Mutations at the interface of a nanobody with a bacterial thioredoxin

A phenylalanine set in a loop was the most distinctive residue of the site on the target, a thioredoxin from Gammaproteobacteria. The binder was a nanobody of 116 residues. All structures and effects on binding were computed, and none was measured.

Target sequence: MRIKHLLSIGLLLLLSVQTHGETAIPADLLSEIRSAAKTSEGDIIYIDFWASWCKPCRKSFPWMNAMHKKYQTRGFKVLAVNVDKERALADKFLKNTPTEFPIFYDPEGRLAKAFKLQGMPSSFMIDDKGQILSAHKGFFESRTPSYEKEIQSLLTQYLPTRQSSTKKRASR

Starting nanobody: EVQLVESGGGLVQAGGSLRLSCAASGSIADFFNVGWYRQAPGKQRVVVASIIMGVFIHYSNSVKGRFTISRDNAKNTVYLQMNSLKPEDTAVYYCWLRDSFGEDYWGQGTQVTVSS

Predicted structure:
Amino acid sequence: MRIKHLLSIGLLLLLSVQTHGETAIPADLLSEIRSAAKTSEGDIIYIDFWASWCKPCRKSFPWMNAMHKKYQTRGFKVLAVNVDKERALADKFLKNTPTEFPIFYDPEGRLAKAFKLQGMPSSFMIDDKGQILSAHKGFFESRTPSYEKEIQSLLTQYLPTRQSSTKKRASR
Amino acid sequence: EVQLVESGGGLVQAGGSLRLSCAASGSIADFFNVGWYRQAPGKQRVVVASIIMGVFIHYSNSVKGRFTISRDNAKNTVYLQMNSLKPEDTAVYYCWLRDSFGEDYWGQGTQVTVSS
């Protein structure tokens, strides 16, 4: 009797390949993100995590301003999530850092926990249903063409009907 | 020096199933993002399914409920189980890896053809 149970357990462990169901950011947190980023249905949201003590985090802000300006009317929104415990530290950082996109303050780390944040800067792209479509650690200026190409690819995939209708009408 | 090799493509009738495999070789300590893309004739390459940061799973709307992505870390392999196949699923399927620094790696692609 005991030997059969051990063999059964051992056999189950040999079948360790697991399938995972689709995941999404919790609905209450997604609602807060969508409100802060002022999103419409279908928008892709670029989430950047930063802190006042994170020197390399500042390097991404000019690029994020440019992406916000370039794509905000095409279904792309930027939300920068601050993880400082004290708001005054974030405010001091922003005083000398031009910012044209919304800031979400996460002093209790609710968003950082939901995104399983491993370090900063870290960036995520999500759809309007809270599904995480992409992530990367750090911000590297040499990689910005690749970051933008991914933005363009996701916008094309998730908004093809609007662009298709506009293109068809323009050709007439 | 990561290399990605797909297998399991082929010709199948509508309603059928296929299982794609992608074997990764080289140092894989950084399997940060993995997934499957596809490209139909005359169309852009689009995401089908992905596992982001090892924990966040996404499916495109066209495949939800029919396709399942999974991985086997011991074998350095990513799978795509494709059920209830439709002619619209006909495409070249590409294995994808994006490391934590944002560098993309692609397989050579495997053809999936679904006949009506």

Residues were numbered sequentially along each chain, without an antibody numbering scheme. In the starting model, the nanobody's CDR1 loop lay against target Ala135 to Lys137. CDR2 covered target Phe115, Lys116 and Ile132 to Ala135, while CDR3 reached target Phe140, Arg143 and Glu150. Each mutant was made from, and compared with, the best design so far, called the incumbent.

(1) The mutant with tyrosine in place of Phe101 was built from the starting design and was predicted to bind neither more nor less strongly. Both rings rested against target Phe140 from this CDR3 position, and the added hydroxyl found no partner. Phe101 was retained.

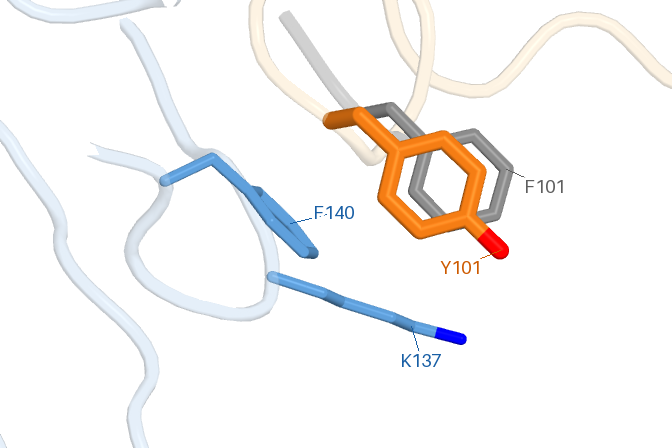
Tyrosine (orange) in place of binder Phe101 (gray), with target Lys137 and Phe140 in blue. Each close-up shows one of several predicted models, with close polar atoms joined by dashes; a bond that most other predictions lack is treated as absent in the text.

(2) Tyrosine in place of Ile57 left predicted binding essentially as it was. This CDR2 residue stopped packing against target Glu22 but kept its contact with Gly21 and its main-chain hydrogen bonds to Thr23. Such bonds need no particular side chain, which may explain the tolerance. The mutation was not kept.

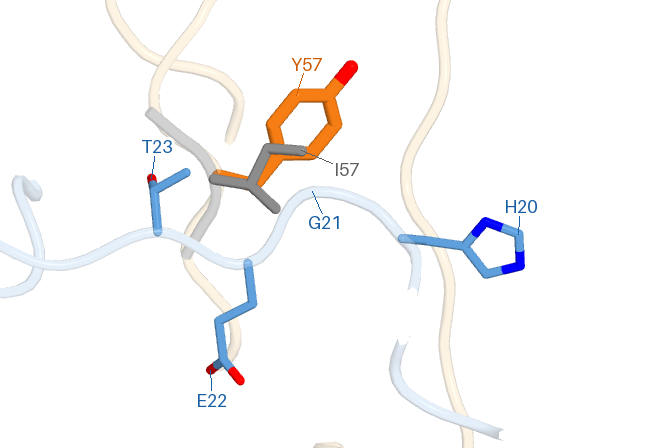
Tyrosine in place of binder Ile57, beside target His20 to Thr23.

(3) With tyrosine in place of Phe56, modelled binding was far weaker than for the incumbent. The CDR2 phenylalanine had nestled among target Phe115, Lys116 and Ile132. Tyrosine kept these contacts and added a hydrogen bond to the Phe115 backbone, so the contacts alone did not explain the loss. Possibly the longer side chain fitted poorly, or its hydroxyl was costly to withdraw from water. Phe56 stayed.

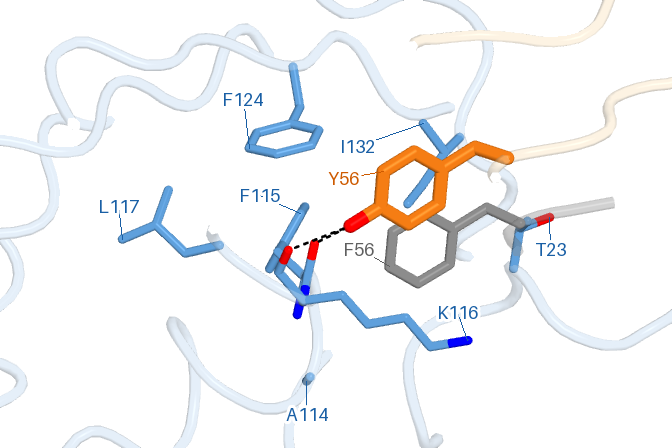
Tyrosine in place of binder Phe56, among target Phe115, Lys116, Phe124 and Ile132.

(4) The mutant with phenylalanine in place of His58 was predicted to bind more tightly than the incumbent. The CDR2 histidine had hydrogen-bonded to target Gln131 and Tyr158 and leaned on Leu133 and Tyr158. Phenylalanine packed against Gln131 and Leu133 without those bonds, and the backbone of binder Tyr59 also lost its bond to target Glu22. A nonpolar ring beside the leucine was apparently worth more than the polar contacts, which compete with water. This mutant became the incumbent.

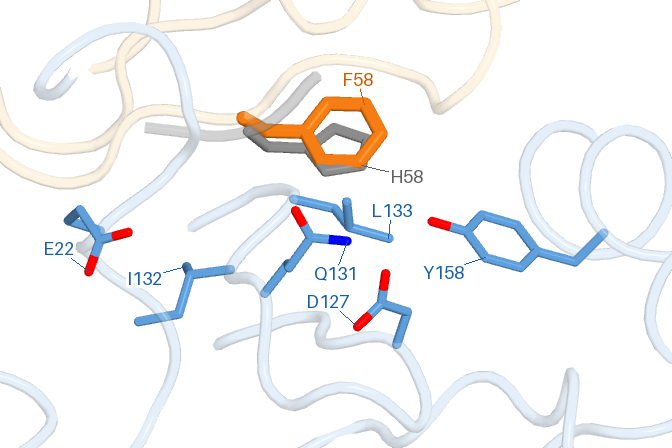
Phenylalanine in place of binder His58, with target Gln131, Leu133 and Tyr158.

(5) Histidine in place of Phe56, together with valine in place of Ser100, gave a binder expected to be on par with the incumbent. Histidine preserved the packing against target Phe115, Lys116 and Ile132 and bonded to the Phe115 backbone as tyrosine had, hinting that tyrosine's trouble was size more than polarity. In CDR3, valine gave up the serine's packing and main-chain bond with target Lys137. Binder Arg98 gained a bond to target Ser134, while binder Phe101 and Thr68 left target Phe140 and Thr19, respectively. Opposing effects could have cancelled, and neither mutation was kept.

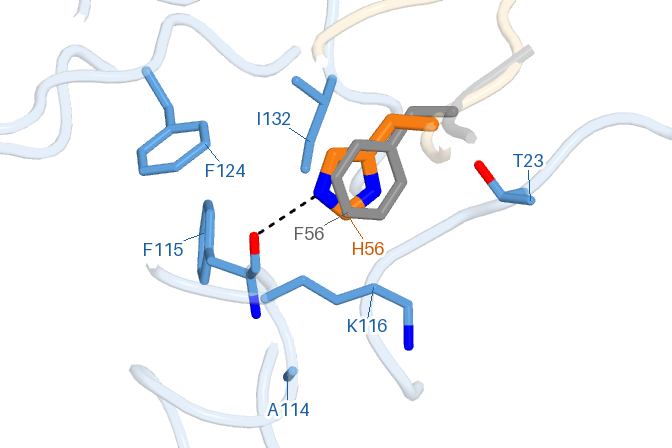
Histidine in place of binder Phe56, with target Phe115, Lys116 and Ile132.

(6) Built from the incumbent, the mutant with isoleucine in place of Val55 was computed to be neither the stronger nor the weaker binder. Either CDR2 side chain lay against target Lys116, so the extra carbon reached nothing new. Framework Thr68 lost its contact with target Thr19 at no evident cost. Val55 remained.

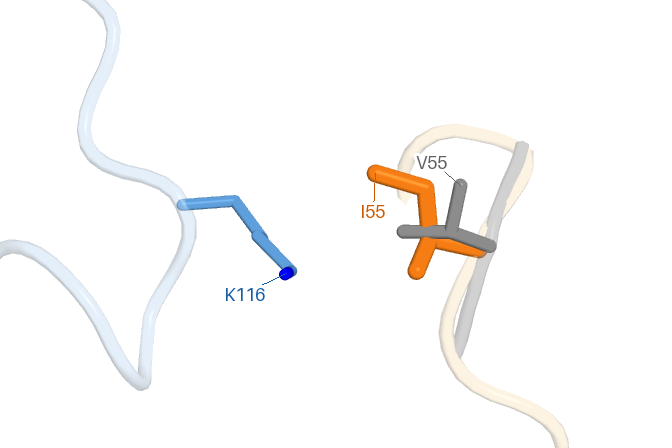
Isoleucine in place of binder Val55, next to target Lys116.

(7) Tyrosine in place of Phe101, now alongside Phe58, made no clear difference to predicted binding. The ring still met target Phe140, the residue's backbone gained a hydrogen bond to target Arg143, and binder Thr68 again parted from target Thr19. The two aromatic residues seemed interchangeable here, and the incumbent stood.

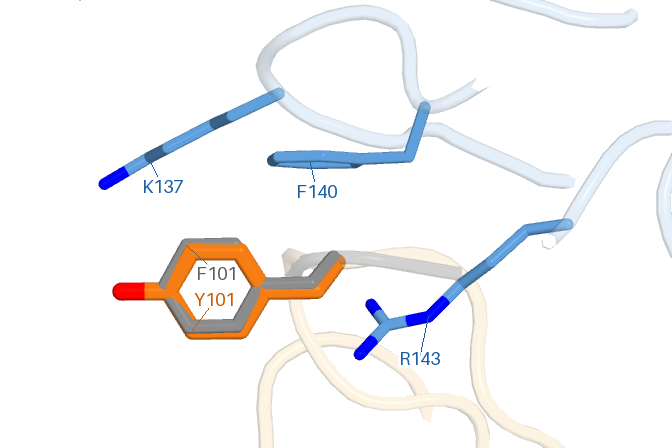
Tyrosine in place of binder Phe101, with target Lys137, Phe140 and Arg143.

(8) With glutamate in place of Tyr59 and serine in place of Gly102, predicted binding was stronger than for the incumbent. Position 59 in CDR2 only grazed the target before and after. In CDR3, the glycine's backbone bond to target Ser146 gave way to a serine that packed against Arg143 and Tyr147 and hydrogen-bonded to the latter. Elsewhere, binder Phe56 gained contact with target Glu22, the backbone of binder Ile57 switched from target Thr23 to Glu22, and binder Ser100 lost its hold on target Lys137. The serine's new contacts offered a plausible explanation, but neither mutation was tested alone. Both were carried forward.

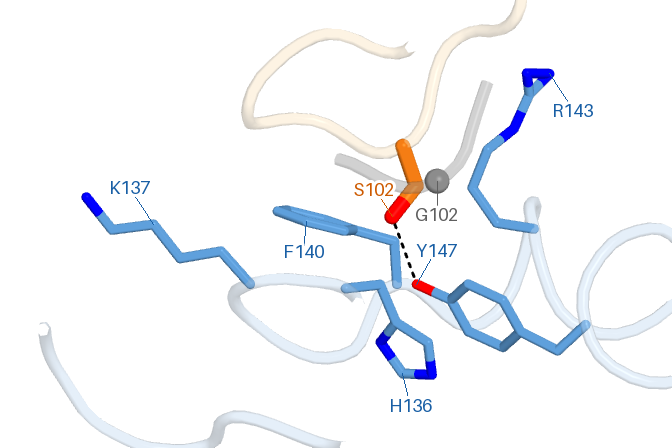
Serine in place of binder Gly102, with target His136, Arg143 and Tyr147.

(9) The mutant with valine in place of Met53 was modelled as binding less tightly than the incumbent. Both CDR2 residues touched target Gln118 and Phe124, so no lost contact accounted for the decline. The long, flexible methionine may have filled this patch better than a short, branched side chain could. Met53 was retained.

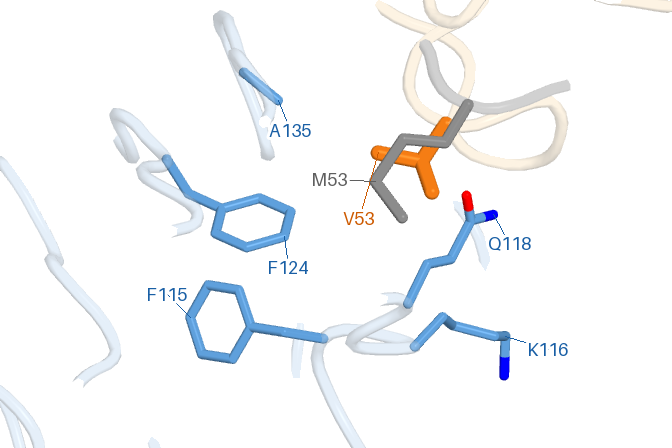
Valine in place of binder Met53, with target Gln118, Phe124 and Ala135.

(10) Glycine in place of Ser50, combined with serine in place of Phe56, made the binder far inferior to the incumbent in predicted binding. Within CDR2, Ser50 had only brushed target Leu133, whereas Phe56 had packed against target Glu22, Phe115, Lys116 and Ile132. The mutant could not be placed reliably on the target, so its contacts were unknown. Loss of the ring was a likely cause, although glycine might also have loosened the loop. Both mutations were discarded.

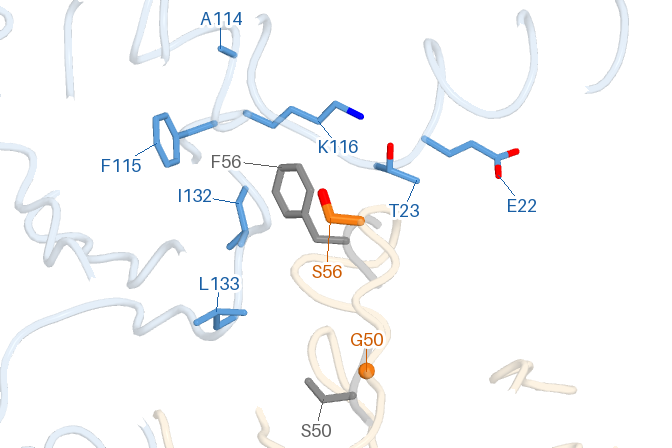
Serine in place of binder Phe56 and glycine in place of Ser50, with target Phe115, Lys116, Ile132 and Leu133.

(11) The mutant with glutamine in place of Arg98 was built from the incumbent and was predicted to be much the stronger binder. The CDR3 arginine had formed a salt bridge with target Glu150, whereas glutamine only skimmed Ala135, His136 and Glu150. Binder Ser102 meanwhile gained a hydrogen bond to target His136. Accommodating a bulky, charged arginine may have cost more than its salt bridge repaid, and the smaller neutral residue perhaps let the loop settle. This mutant became the incumbent.

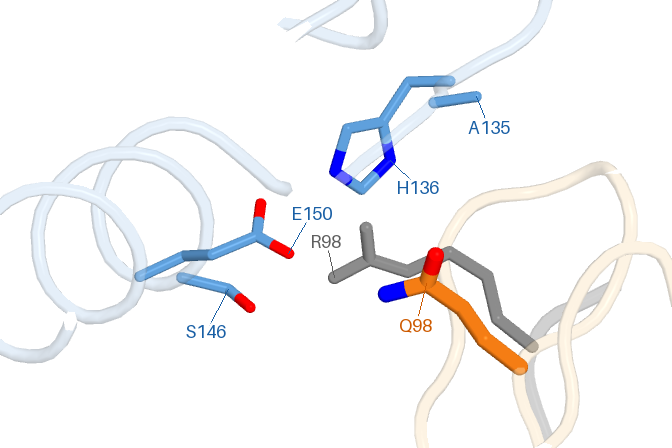
Glutamine in place of binder Arg98, with target Ala135, His136 and Glu150.

(12) Valine in place of Ser100 left computed binding about where it was. By this stage the CDR3 serine made only glancing contact with target Lys137 and Phe140, and valine did likewise. Its nonpolar surface presumably had too little to rest on. Ser100 stayed.

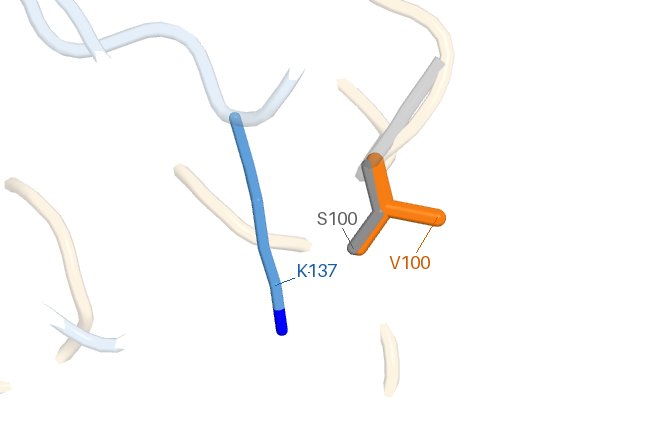
Valine in place of binder Ser100, near target Lys137.

(13) With leucine in place of Phe32 and threonine in place of Ile57, predicted binding was about the same as for the incumbent. The CDR1 phenylalanine had lain along target Ala135, His136 and Lys137, while leucine merely grazed Gln118. In CDR2, threonine lost the packing against target Gly21 but kept the main-chain bond to Glu22. The lost packing seemed to matter little, although the pairing could have hidden offsetting effects. Neither mutation was adopted.

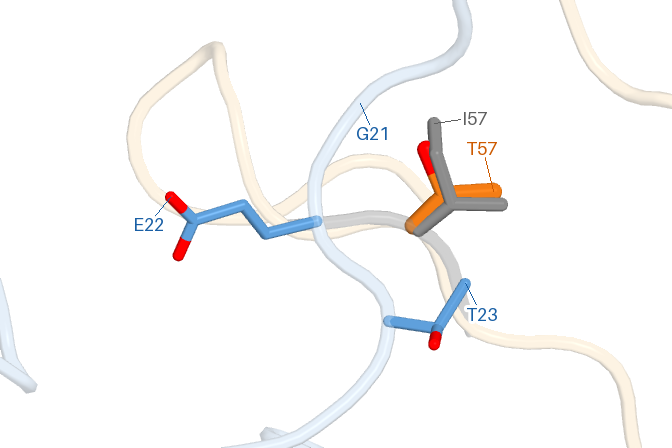
Threonine in place of binder Ile57, beside target Gly21, Glu22 and Thr23.

(14) The mutant with serine in place of Phe56 and threonine in place of Ser102 was expected to bind far less tightly than the incumbent. It removed the CDR2 ring from target Phe115 and Ile132 and altered the CDR3 residue that had bonded to target His136 and Tyr147. No dependable model of the complex emerged. Both mutants carrying Ser56 had behaved this way, which pointed to the missing ring without clearing the threonine. The incumbent was unchanged.

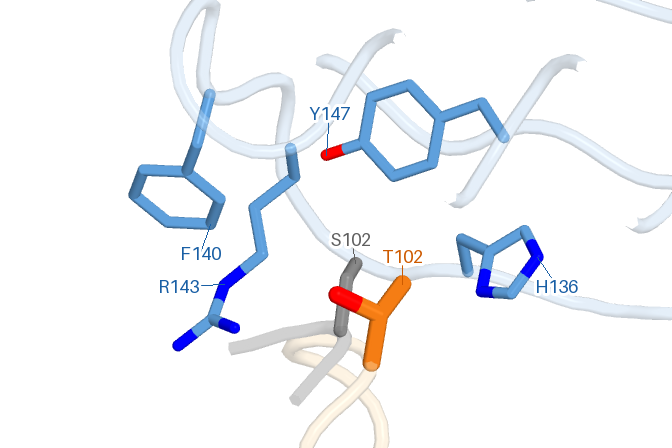
Threonine in place of binder Ser102, with target His136, Arg143 and Tyr147.

(15) Aspartate in place of Glu59 put the binder level with the incumbent in predicted affinity. Both acidic side chains scarcely reached target Gln131, so shortening this CDR2 residue probably had little to disturb. Glu59 was kept.

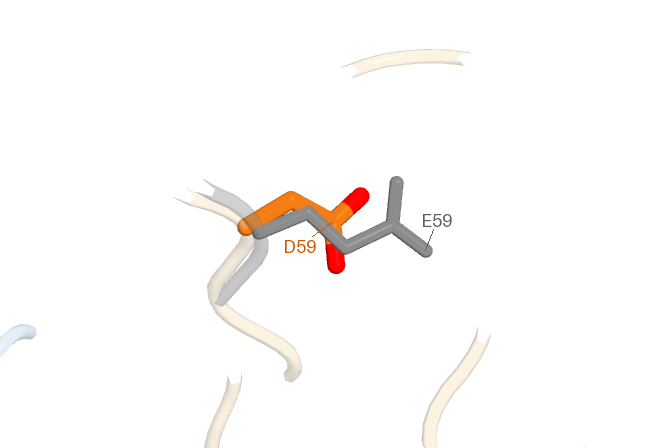
Aspartate in place of binder Glu59, with no target residue near enough to be drawn.

(16) The mutant with proline in place of Glu103, made from the incumbent, was computed to be much the weaker binder. The CDR3 glutamate's salt bridge with target Arg143 shrank to a marginal contact. Binder Ser102 lost its bond to target His136 and framework Val46 left target Gln157, although the backbone of binder Ser100 gained a bond to target Arg143. Both the missing charge and proline's rigid backbone may have contributed. Glu103 remained.

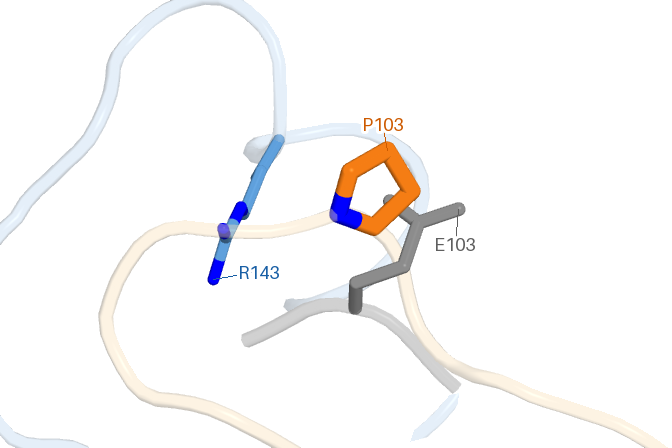
Proline in place of binder Glu103, with target Arg143.

(17) Histidine in place of Phe58 and glycine in place of Ser102, both returns to the starting residues, together weakened predicted binding. Histidine packed against target Leu133 and Tyr158 and bonded to the latter, while framework Lys64 lost its bond to target Gln131. Glycine gave up the serine's bonds to target His136 and Tyr147 and its close packing. The result agreed with mutants 4 and 8 but did not divide the loss between the two positions. Neither reversal was kept.

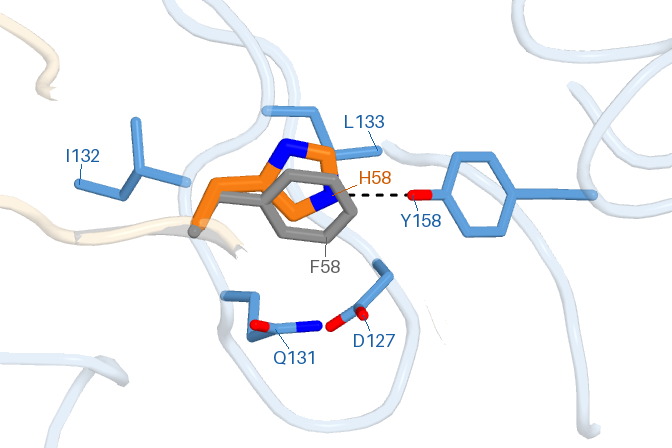
Histidine in place of binder Phe58, with target Gln131, Leu133 and Tyr158.

The best design overall was mutant 11, which differed from the start by Phe58, Glu59, Gln98 and Ser102. It was predicted to bind far better than the starting nanobody, and its interface was modelled with confidence.

Final nanobody: EVQLVESGGGLVQAGGSLRLSCAASGSIADFFNVGWYRQAPGKQRVVVASIIMGVFIFESNSVKGRFTISRDNAKNTVYLQMNSLKPEDTAVYYCWLQDSFSEDYWGQGTQVTVSS

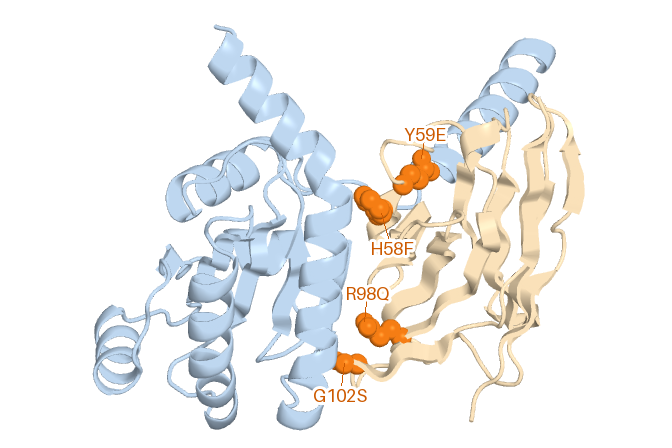
The final complex, with the target pale blue, the binder pale orange and the side chains that differ from the start as orange spheres.

Against this target, the predictions favored a largely nonpolar CDR2. Binder position 56 called for a compact aromatic ring against target Phe115 and Ile132, position 58 for phenylalanine over histidine beside target Leu133, and position 53 for methionine over valine near target Phe124. In CDR3 they favored neutral glutamine at 98 and glutamate at 103 opposite target Arg143. Serine at 102, bonded to target His136 and Tyr147, also appeared favorable, though it was never changed alone. Either phenylalanine or tyrosine served at 101 against target Phe140, and binder positions 55, 57 and 100 tolerated the replacements tried, as did an exchange of acids at 59. The predictions argued against tyrosine and probably serine at 56, proline at 103, and keeping Arg98 or His58 merely for their salt bridge or hydrogen bonds.